# Designing a nanobody against Protocadherin-1

The target is a cadherin domain of human Protocadherin-1.

Target sequence: ERPSYEAELSENSPIGHSVIQVKANDSDQGANAEIEYTFHQAPEVVRRLLRLDRNTGLITVQGPVDREDLSTLRFSVLAKDRGTNPKSARAQVVVTVKDMNDNAPTI

Starting nanobody, numbered sequentially along its chain: QVQLQESGGGLVQPGGSLRLSCAASGSISSFYGMGWYRQAPGKQRELVAAINKKGRTYYADSVKGRFTISRDNAKNTVYLQMNSLKPEDTAVYYCTALDLRRDTLYWGQGTQVTVSS

Predicted complex (target, then binder):
Amino acid sequence: ERPSYEAELSENSPIGHSVIQVKANDSDQGANAEIEYTFHQAPEVVRRLLRLDRNTGLITVQGPVDREDLSTLRFSVLAKDRGTNPKSARAQVVVTVKDMNDNAPTI
Amino acid sequence: QVQLQESGGGLVQPGGSLRLSCAASGSISSFYGMGWYRQAPGKQRELVAAINKKGRTYYADSVKGRFTISRDNAKNTVYLQMNSLKPEDTAVYYCTALDLRRDTLYWGQGTQVTVSS
């Protein structure tokens, strides 16, 4: 089964805003496991606008996101165990970009 | 084919100011966004400032309040006003442009900024 992550992101989100964290299950390695997270099959726009922490799998905003041009960001994250015969896993990530007006006040 | 050319770098004292310019060969209003990265010796490139098509700006925490990105569509130019410069701002500064249609990030050649007594 392939994990799938869904997140929402406001187009006015500041740099550093946390989007979602991807975490690989490491049942064989315990606390000493070294998992490296990288973008996989990610468009350049994703690589420019989102930052993926190689060590933690945390995805944060690093550039301006404009819903009129980008309503959805789709990409994969590769989680790789560093070793002689490394194992890897993929997760698909879908980020829906919301317009600021979608949060109009409730009366 | 897009070409970006930076100018305005140089040597400046701590607390001083510089204004970087980036002239583009294509219309800058057609890019999803433009920005400035910097790279100090032995360090990774880092995003410093970005501006999108709507004029929204984003800044790294290390420069927020001191640097201002702006653009002039008529002159096809993006600017980085750098005030209150510190020695840790010393780096090569690169102009970038993101083209969604080609899914390509274009880079300029870079301009050196040195902040030293």

All structures and binding outcomes here are computed predictions, not measurements.

## Design 1

Tyr32His and Asp103Val alter the starting nanobody, our initial reference. Its CDR1 residue Tyr32 touches target Leu49, Val65, Asp66, Asp69 and Leu70, and hydrogen-bonds to the backbone of Pro64 and Asp66. Its CDR3 residue Asp103 touches target Pro43 and hydrogen-bonds to the backbone of Glu44 and Val45. Say whether these mutations raise predicted binding.

Prediction: They don't; they lower it. The nanobody cannot be placed reliably. Disturbing both hydrogen-bonding sites may explain this, but their contributions cannot be separated.

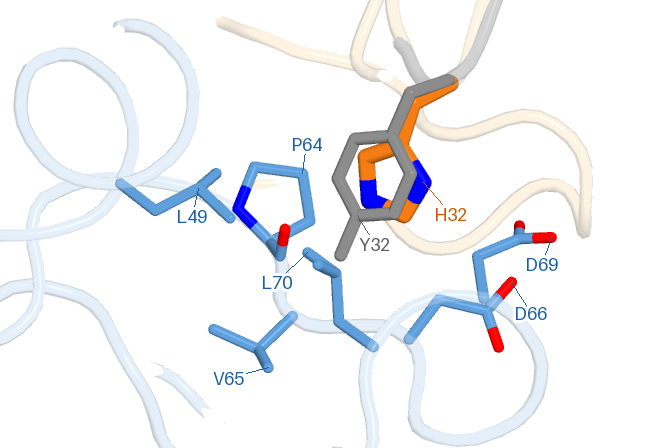
Tyr32His overlaid on the reference pose, with the old side chain gray, the new one orange, and target residues including Pro64 and Asp66 blue. These views use one predicted model apiece and draw its polar contacts as dashes; a bond that most other predictions lack is treated as absent in the text.

## Design 2

Leu105His replaces a CDR3 leucine resting against target Glu44. Does it improve predicted binding, or is it a liability?

Prediction: Neither; it's about neutral. Histidine touches target Glu44 and Arg48. Binder Asn52 gains a hydrogen bond to target Asp66, while binder Tyr37 and Thr96 lose their interactions with Arg48. Gains and losses may cancel, and the reference stays.

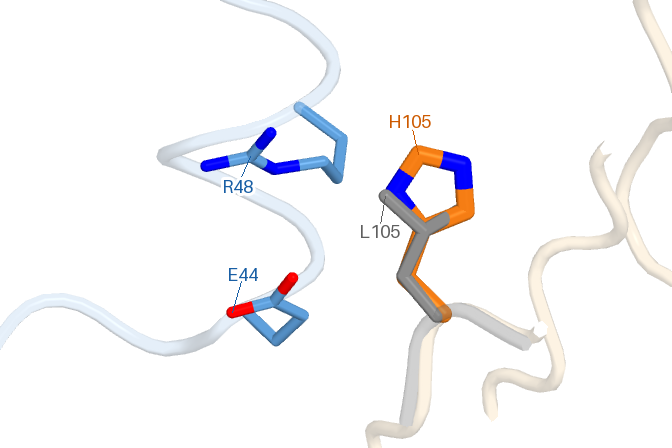
Leu105His beside target Glu44 and Arg48.

## Design 3

Tyr32Met replaces the tyrosine bonded to the target backbone at Pro64 and Asp66, while Gly35Lys replaces a CDR1 glycine that only grazes target Arg48. Classify their effect on predicted affinity: enhancing, neutral, or detrimental?

Prediction: Detrimental. No dependable binding arrangement emerges. Methionine lacks tyrosine's ring and hydroxyl, and lysine adds bulk and positive charge near an arginine. Either could be responsible.

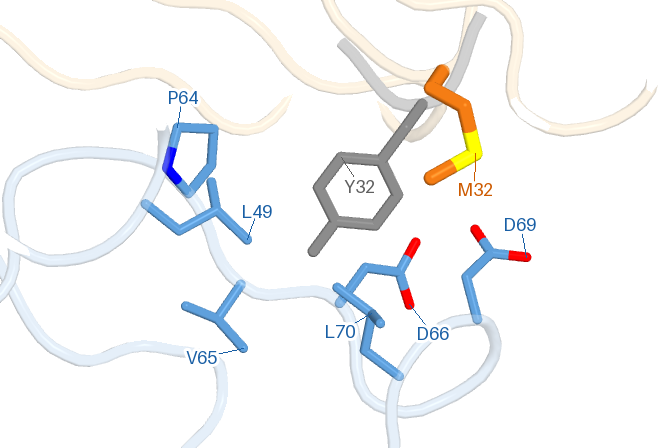
Tyr32Met overlaid on the reference pose, near target Leu49, Pro64, Asp66 and Leu70.

## Design 4

Lys53Asp and Arg56Asn change CDR2. Lys53 forms a salt bridge with target Asp69, and Arg56 lies at the edge of contact with target Glu11, Asn12 and Val65. Do these mutations reduce the binder's predicted affinity?

Prediction: Yes, they reduce it. The nanobody's placement becomes uncertain. Together they turn a positive loop more negative beside an acidic surface, so repulsion is plausible, though neither mutation is isolated.

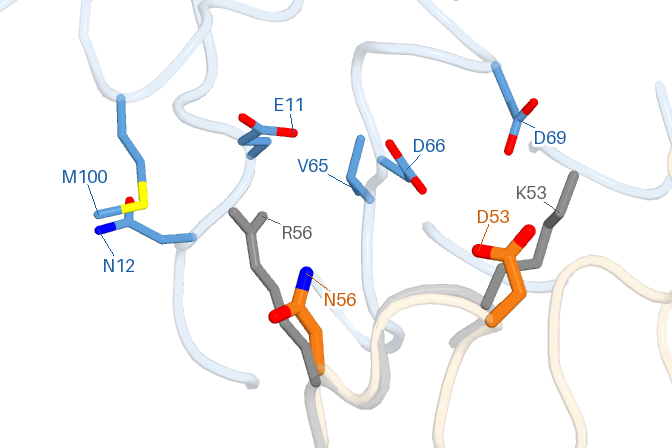
Lys53Asp and Arg56Asn overlaid on the reference pose, near target Glu11, Asn12, Asp66 and Asp69.

## Design 5

Leu105Pro changes the leucine that contacts target Glu44. Summarise the predicted binding consequence.

Prediction: Reduced binding. The complex has no reliable arrangement. Since histidine is tolerated here, losing leucine is an unlikely explanation. Proline restricts the backbone and lacks an amide hydrogen, which may distort the end of CDR3.

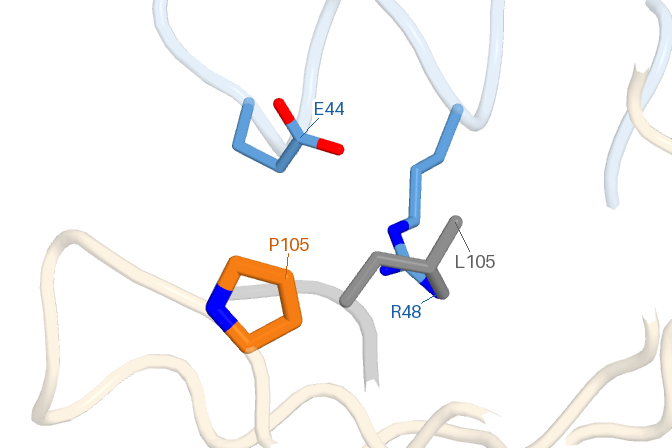
Leu105Pro beside target Glu44 and Arg48.

## Design 6

Gly33Tyr replaces a CDR1 glycine with no steady target contact, and Leu105Ala shortens the side chain against target Glu44. I'm curious whether they leave the target bound more firmly than the reference does in the model.

Prediction: Yes, far more firmly. Tyr33 hydrogen-bonds to target Arg48 and lies against Leu49 and Pro64. Ala105 touches target Glu44 and Arg48, while binder Tyr58 loses target Ile15. Filling space at 33 or relieving crowding at 105 could each help. This design, with both mutations, becomes the reference.

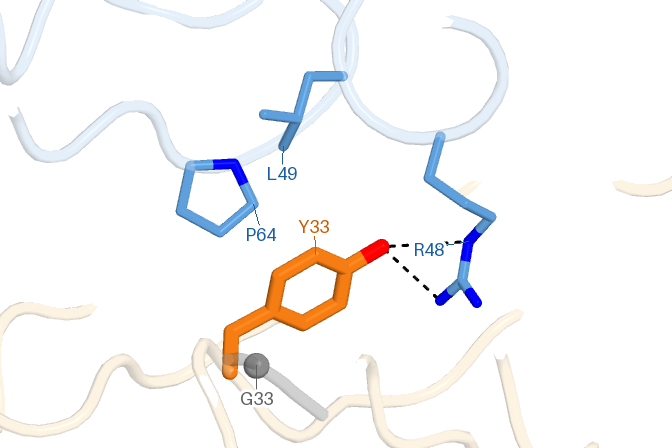
Gly33Tyr beside target Arg48, Leu49 and Pro64.

## Design 7

Tyr33Asn replaces the new tyrosine, which bonds to target Arg48 and touches Leu49 and Pro64. Say whether it raises predicted binding.

Prediction: It doesn't; binding is roughly flat. Asparagine only brushes those residues, so the tyrosine's contacts appear dispensable. The previous gain may owe more to Ala105, or to replacing a flexible glycine. The reference keeps Tyr33.

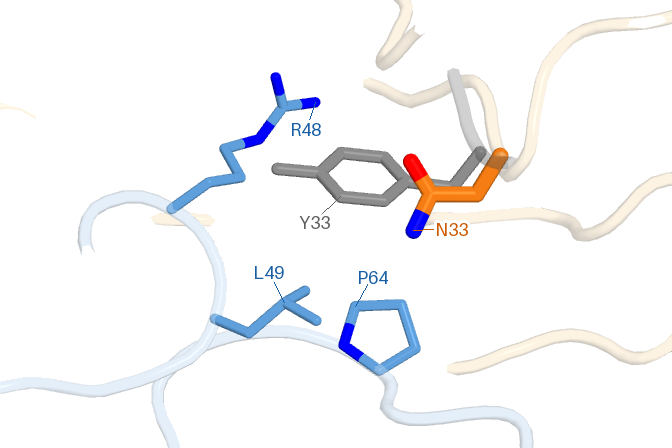
Tyr33Asn beside target Arg48, Leu49 and Pro64.

## Design 8

Tyr33Met replaces the same tyrosine beside target Arg48, Leu49 and Pro64. Leu100Lys replaces a CDR3 leucine nestled against target Val45, Asp69 and Leu70. Does the pair improve predicted binding, or is it a liability?

Prediction: It's a liability. Met33 retains only target Pro64. Lys100 keeps leucine's partners and adds a hydrogen bond to the Asp69 backbone. Placing a charge beside hydrophobic Val45 and Leu70 may cost more than that bond returns, but methionine could also contribute.

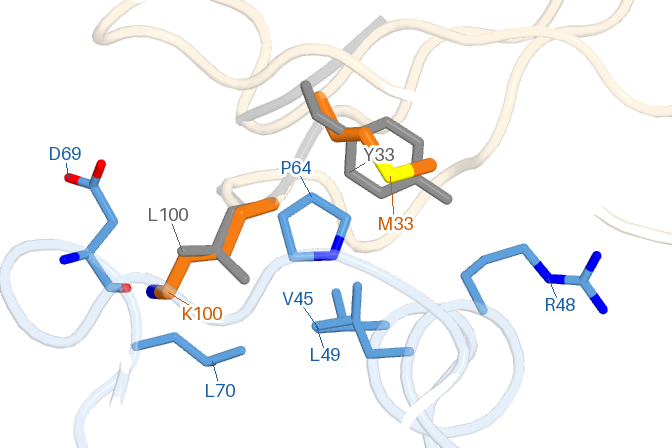
Tyr33Met and Leu100Lys near target Val45, Arg48, Pro64, Asp69 and Leu70.

## Design 9

Leu98Gln changes a CDR3 leucine lying against target Val45 and Arg48. Classify its effect on predicted affinity: enhancing, neutral, or detrimental?

Prediction: Detrimental. Glutamine keeps Val45 but loses Arg48. Its polar amide probably suits the valine and the hydrocarbon stem of the arginine less well than leucine does.

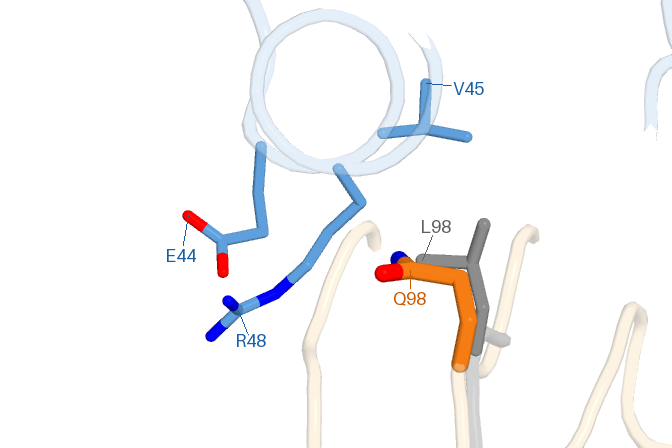
Leu98Gln beside target Glu44, Val45 and Arg48.

## Design 10

Leu98Phe puts an aromatic ring in place of that leucine, against target Val45 and Arg48. Does it reduce the binder's predicted affinity?

Prediction: No, it raises it. Phenylalanine keeps both partners and also reaches target Glu44. Binder Tyr33 and Thr96 lose their hydrogen bonds to Arg48, and Tyr33 leaves target Leu49. Broader nonpolar coverage of this helix apparently outweighs those losses, consistent with the glutamine result. This design becomes the reference.

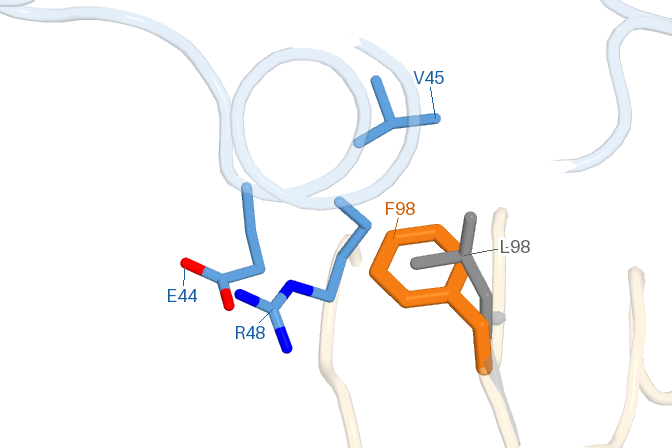
Leu98Phe beside target Glu44, Val45 and Arg48.

## Design 11

Asp103Val now comes alone. The aspartate touches target Pro43 and Glu44 and hydrogen-bonds to the backbone of Glu44 and Val45. Summarise the predicted binding consequence.

Prediction: Greatly reduced binding. Valine retains only a contact with Glu44. Backbone amides are exposed at the start of a helix, and aspartate is well suited to capping them. Valine's side chain cannot accept hydrogen bonds, which probably explains the drop.

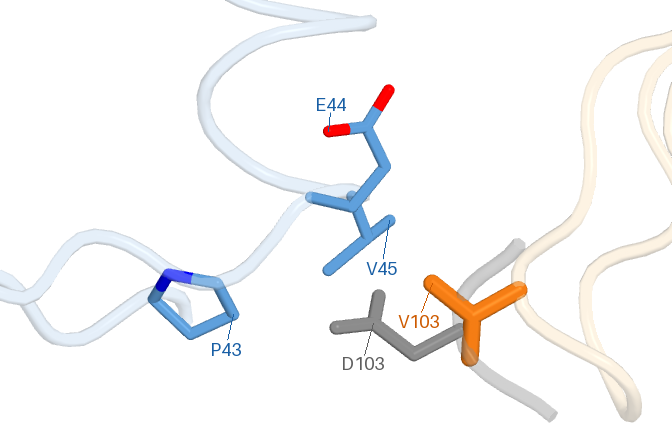
Asp103Val beside target Pro43, Glu44 and Val45.

## Design 12

Lys54Arg changes a CDR2 lysine that touches and forms salt bridges with target Asp66 and Glu68. I'd appreciate your insight on whether it leaves the target bound more firmly in the model.

Prediction: No, about as firmly. Arginine preserves both salt bridges and still rests against Glu68. It seems to do the same job, and the reference keeps lysine.

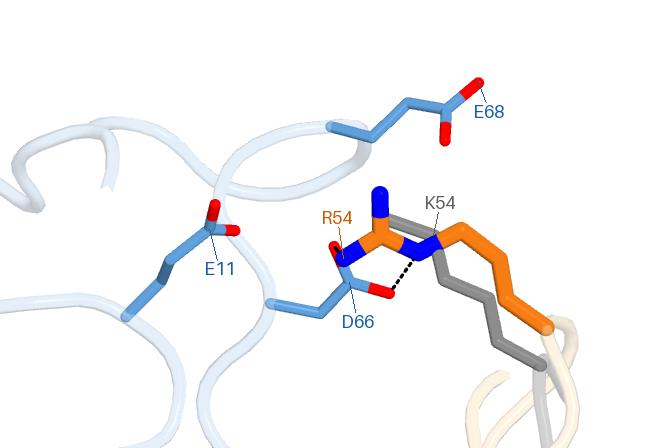
Lys54Arg near target Glu11, Asp66 and Glu68.

## Design 13

Asn52Phe replaces a CDR2 asparagine that makes only glancing contact with target Pro64 and Asp66. Say whether it raises predicted binding.

Prediction: It does. The ring settles against target Pro64, Val65 and Asp66, probably filling underused space. Binder Leu47 gains contact with target Pro64, and binder Arg56 forms a salt bridge with target Glu11. Meanwhile, binder Tyr32 loses target Leu49 and its bond to the Pro64 backbone, and binder Lys54 loses its bridge to target Asp66. The benefit may therefore partly reflect a shifted interface. This design becomes the reference.

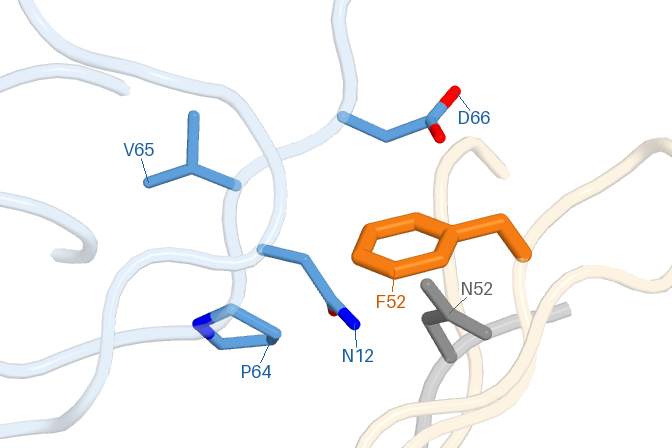
Asn52Phe near target Asn12, Pro64, Val65 and Asp66.

## Design 14

Tyr32Phe removes the hydroxyl from a tyrosine that now touches target Asp66 and Leu70 and hydrogen-bonds to the Asp66 backbone. Does it improve predicted binding, or is it a liability?

Prediction: It's a liability. Phenylalanine touches both residues, but the hydrogen bond disappears. That bond is the likely difference, and its loss may also contribute to the earlier histidine and methionine results.

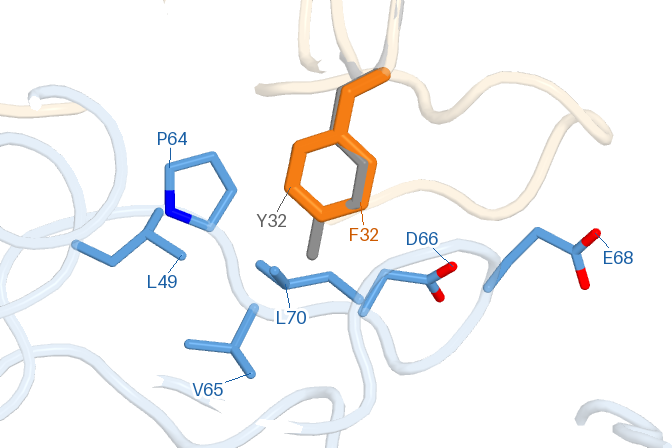
Tyr32Phe near target Pro64, Val65, Asp66 and Leu70.

## Design 15

Arg56Tyr replaces an arginine that now forms salt bridges with target Glu11 and Asp66 and hydrogen-bonds to Asn12 and the Val65 backbone. Classify its effect on predicted affinity: enhancing, neutral, or detrimental?

Prediction: Strongly detrimental. Tyrosine bonds to target Asn12 and touches Asp66, but the arginine's salt bridges and backbone bond are gone. Binder Lys54 regains its bridge to Asp66 without making up the loss. This acidic site appears to need positive charge at position 56.

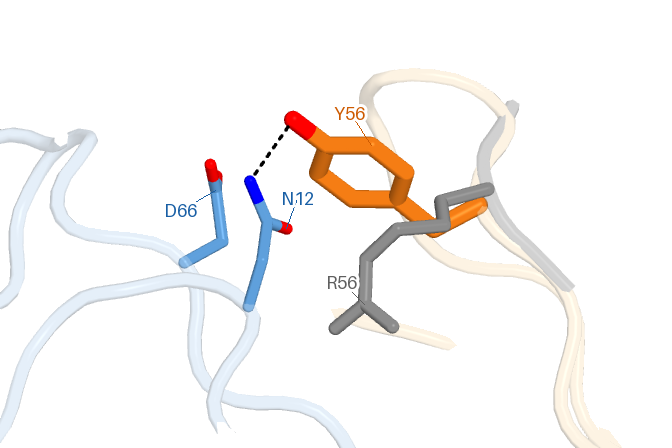
Arg56Tyr beside target Asn12 and Asp66, with the old binder overlaid on the new pose.

## Design 16

Lys54His replaces the lysine, which in the current reference only rests against target Glu68. Does it reduce the binder's predicted affinity?

Prediction: No, it leaves it about as is. Histidine touches target Glu68 and Asp66 and hydrogen-bonds to the latter. With arginine also tolerated, this position seems to accept varied polar side chains. The reference stays.

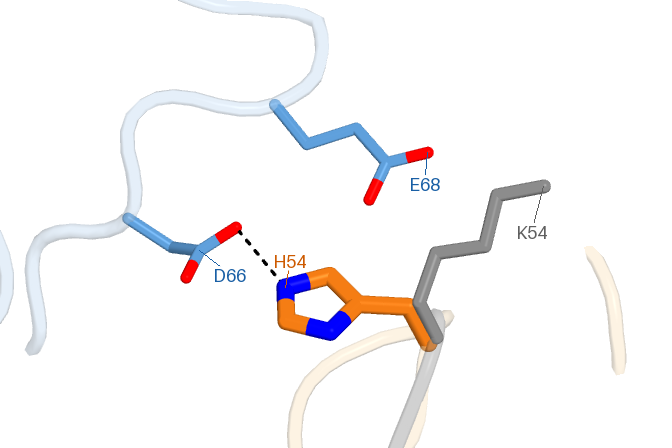
Lys54His beside target Asp66 and Glu68.

## The best design and what the target favors

Design 13 is the best overall, carrying Gly33Tyr, Asn52Phe, Leu98Phe and Leu105Ala. Its predicted binding is far better than that of the starting nanobody, although confidence in the modelled interface is moderate.

Final sequence: QVQLQESGGGLVQPGGSLRLSCAASGSISSFYYMGWYRQAPGKQRELVAAIFKKGRTYYADSVKGRFTISRDNAKNTVYLQMNSLKPEDTAVYYCTAFDLRRDTAYWGQGTQVTVSS

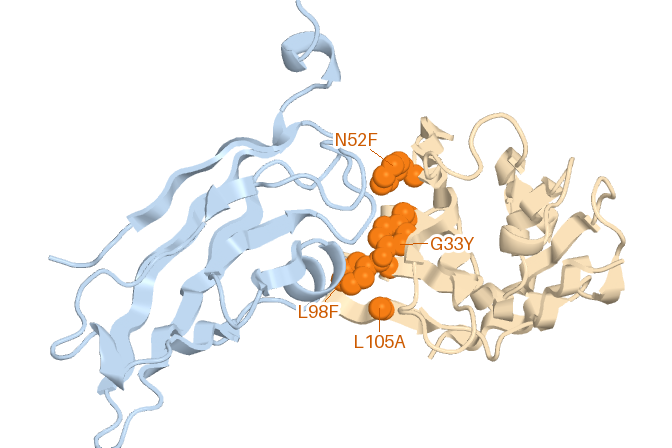
The final complex, with the target pale blue, the binder pale orange, and side chains that differ from the start as orange spheres.

The predictions favor aromatic side chains at two nonpolar sites: binder Phe98 against the target helix at Glu44, Val45 and Arg48, and binder Phe52 against the target loop from Pro64 to Asp66. They also favor precise polar anchors. Binder Asp103 bonds to the helix backbone, Tyr32 bonds to the target Asp66 backbone, and Arg56 bridges target Glu11 and Asp66.

With less certainty, since they change only in paired mutations, the predictions support keeping binder Lys53 opposite target Asp69, Leu100 against target Val45 and Leu70, and Ala105 near target Arg48. Binder position 33 accepts tyrosine or asparagine, and position 54 accepts lysine, arginine or histidine.

The changes they disfavor are proline at binder position 105, a polar amide at 98, removal of the hydrogen-bonding groups at 32 or 103, and loss of the positive charge at 56.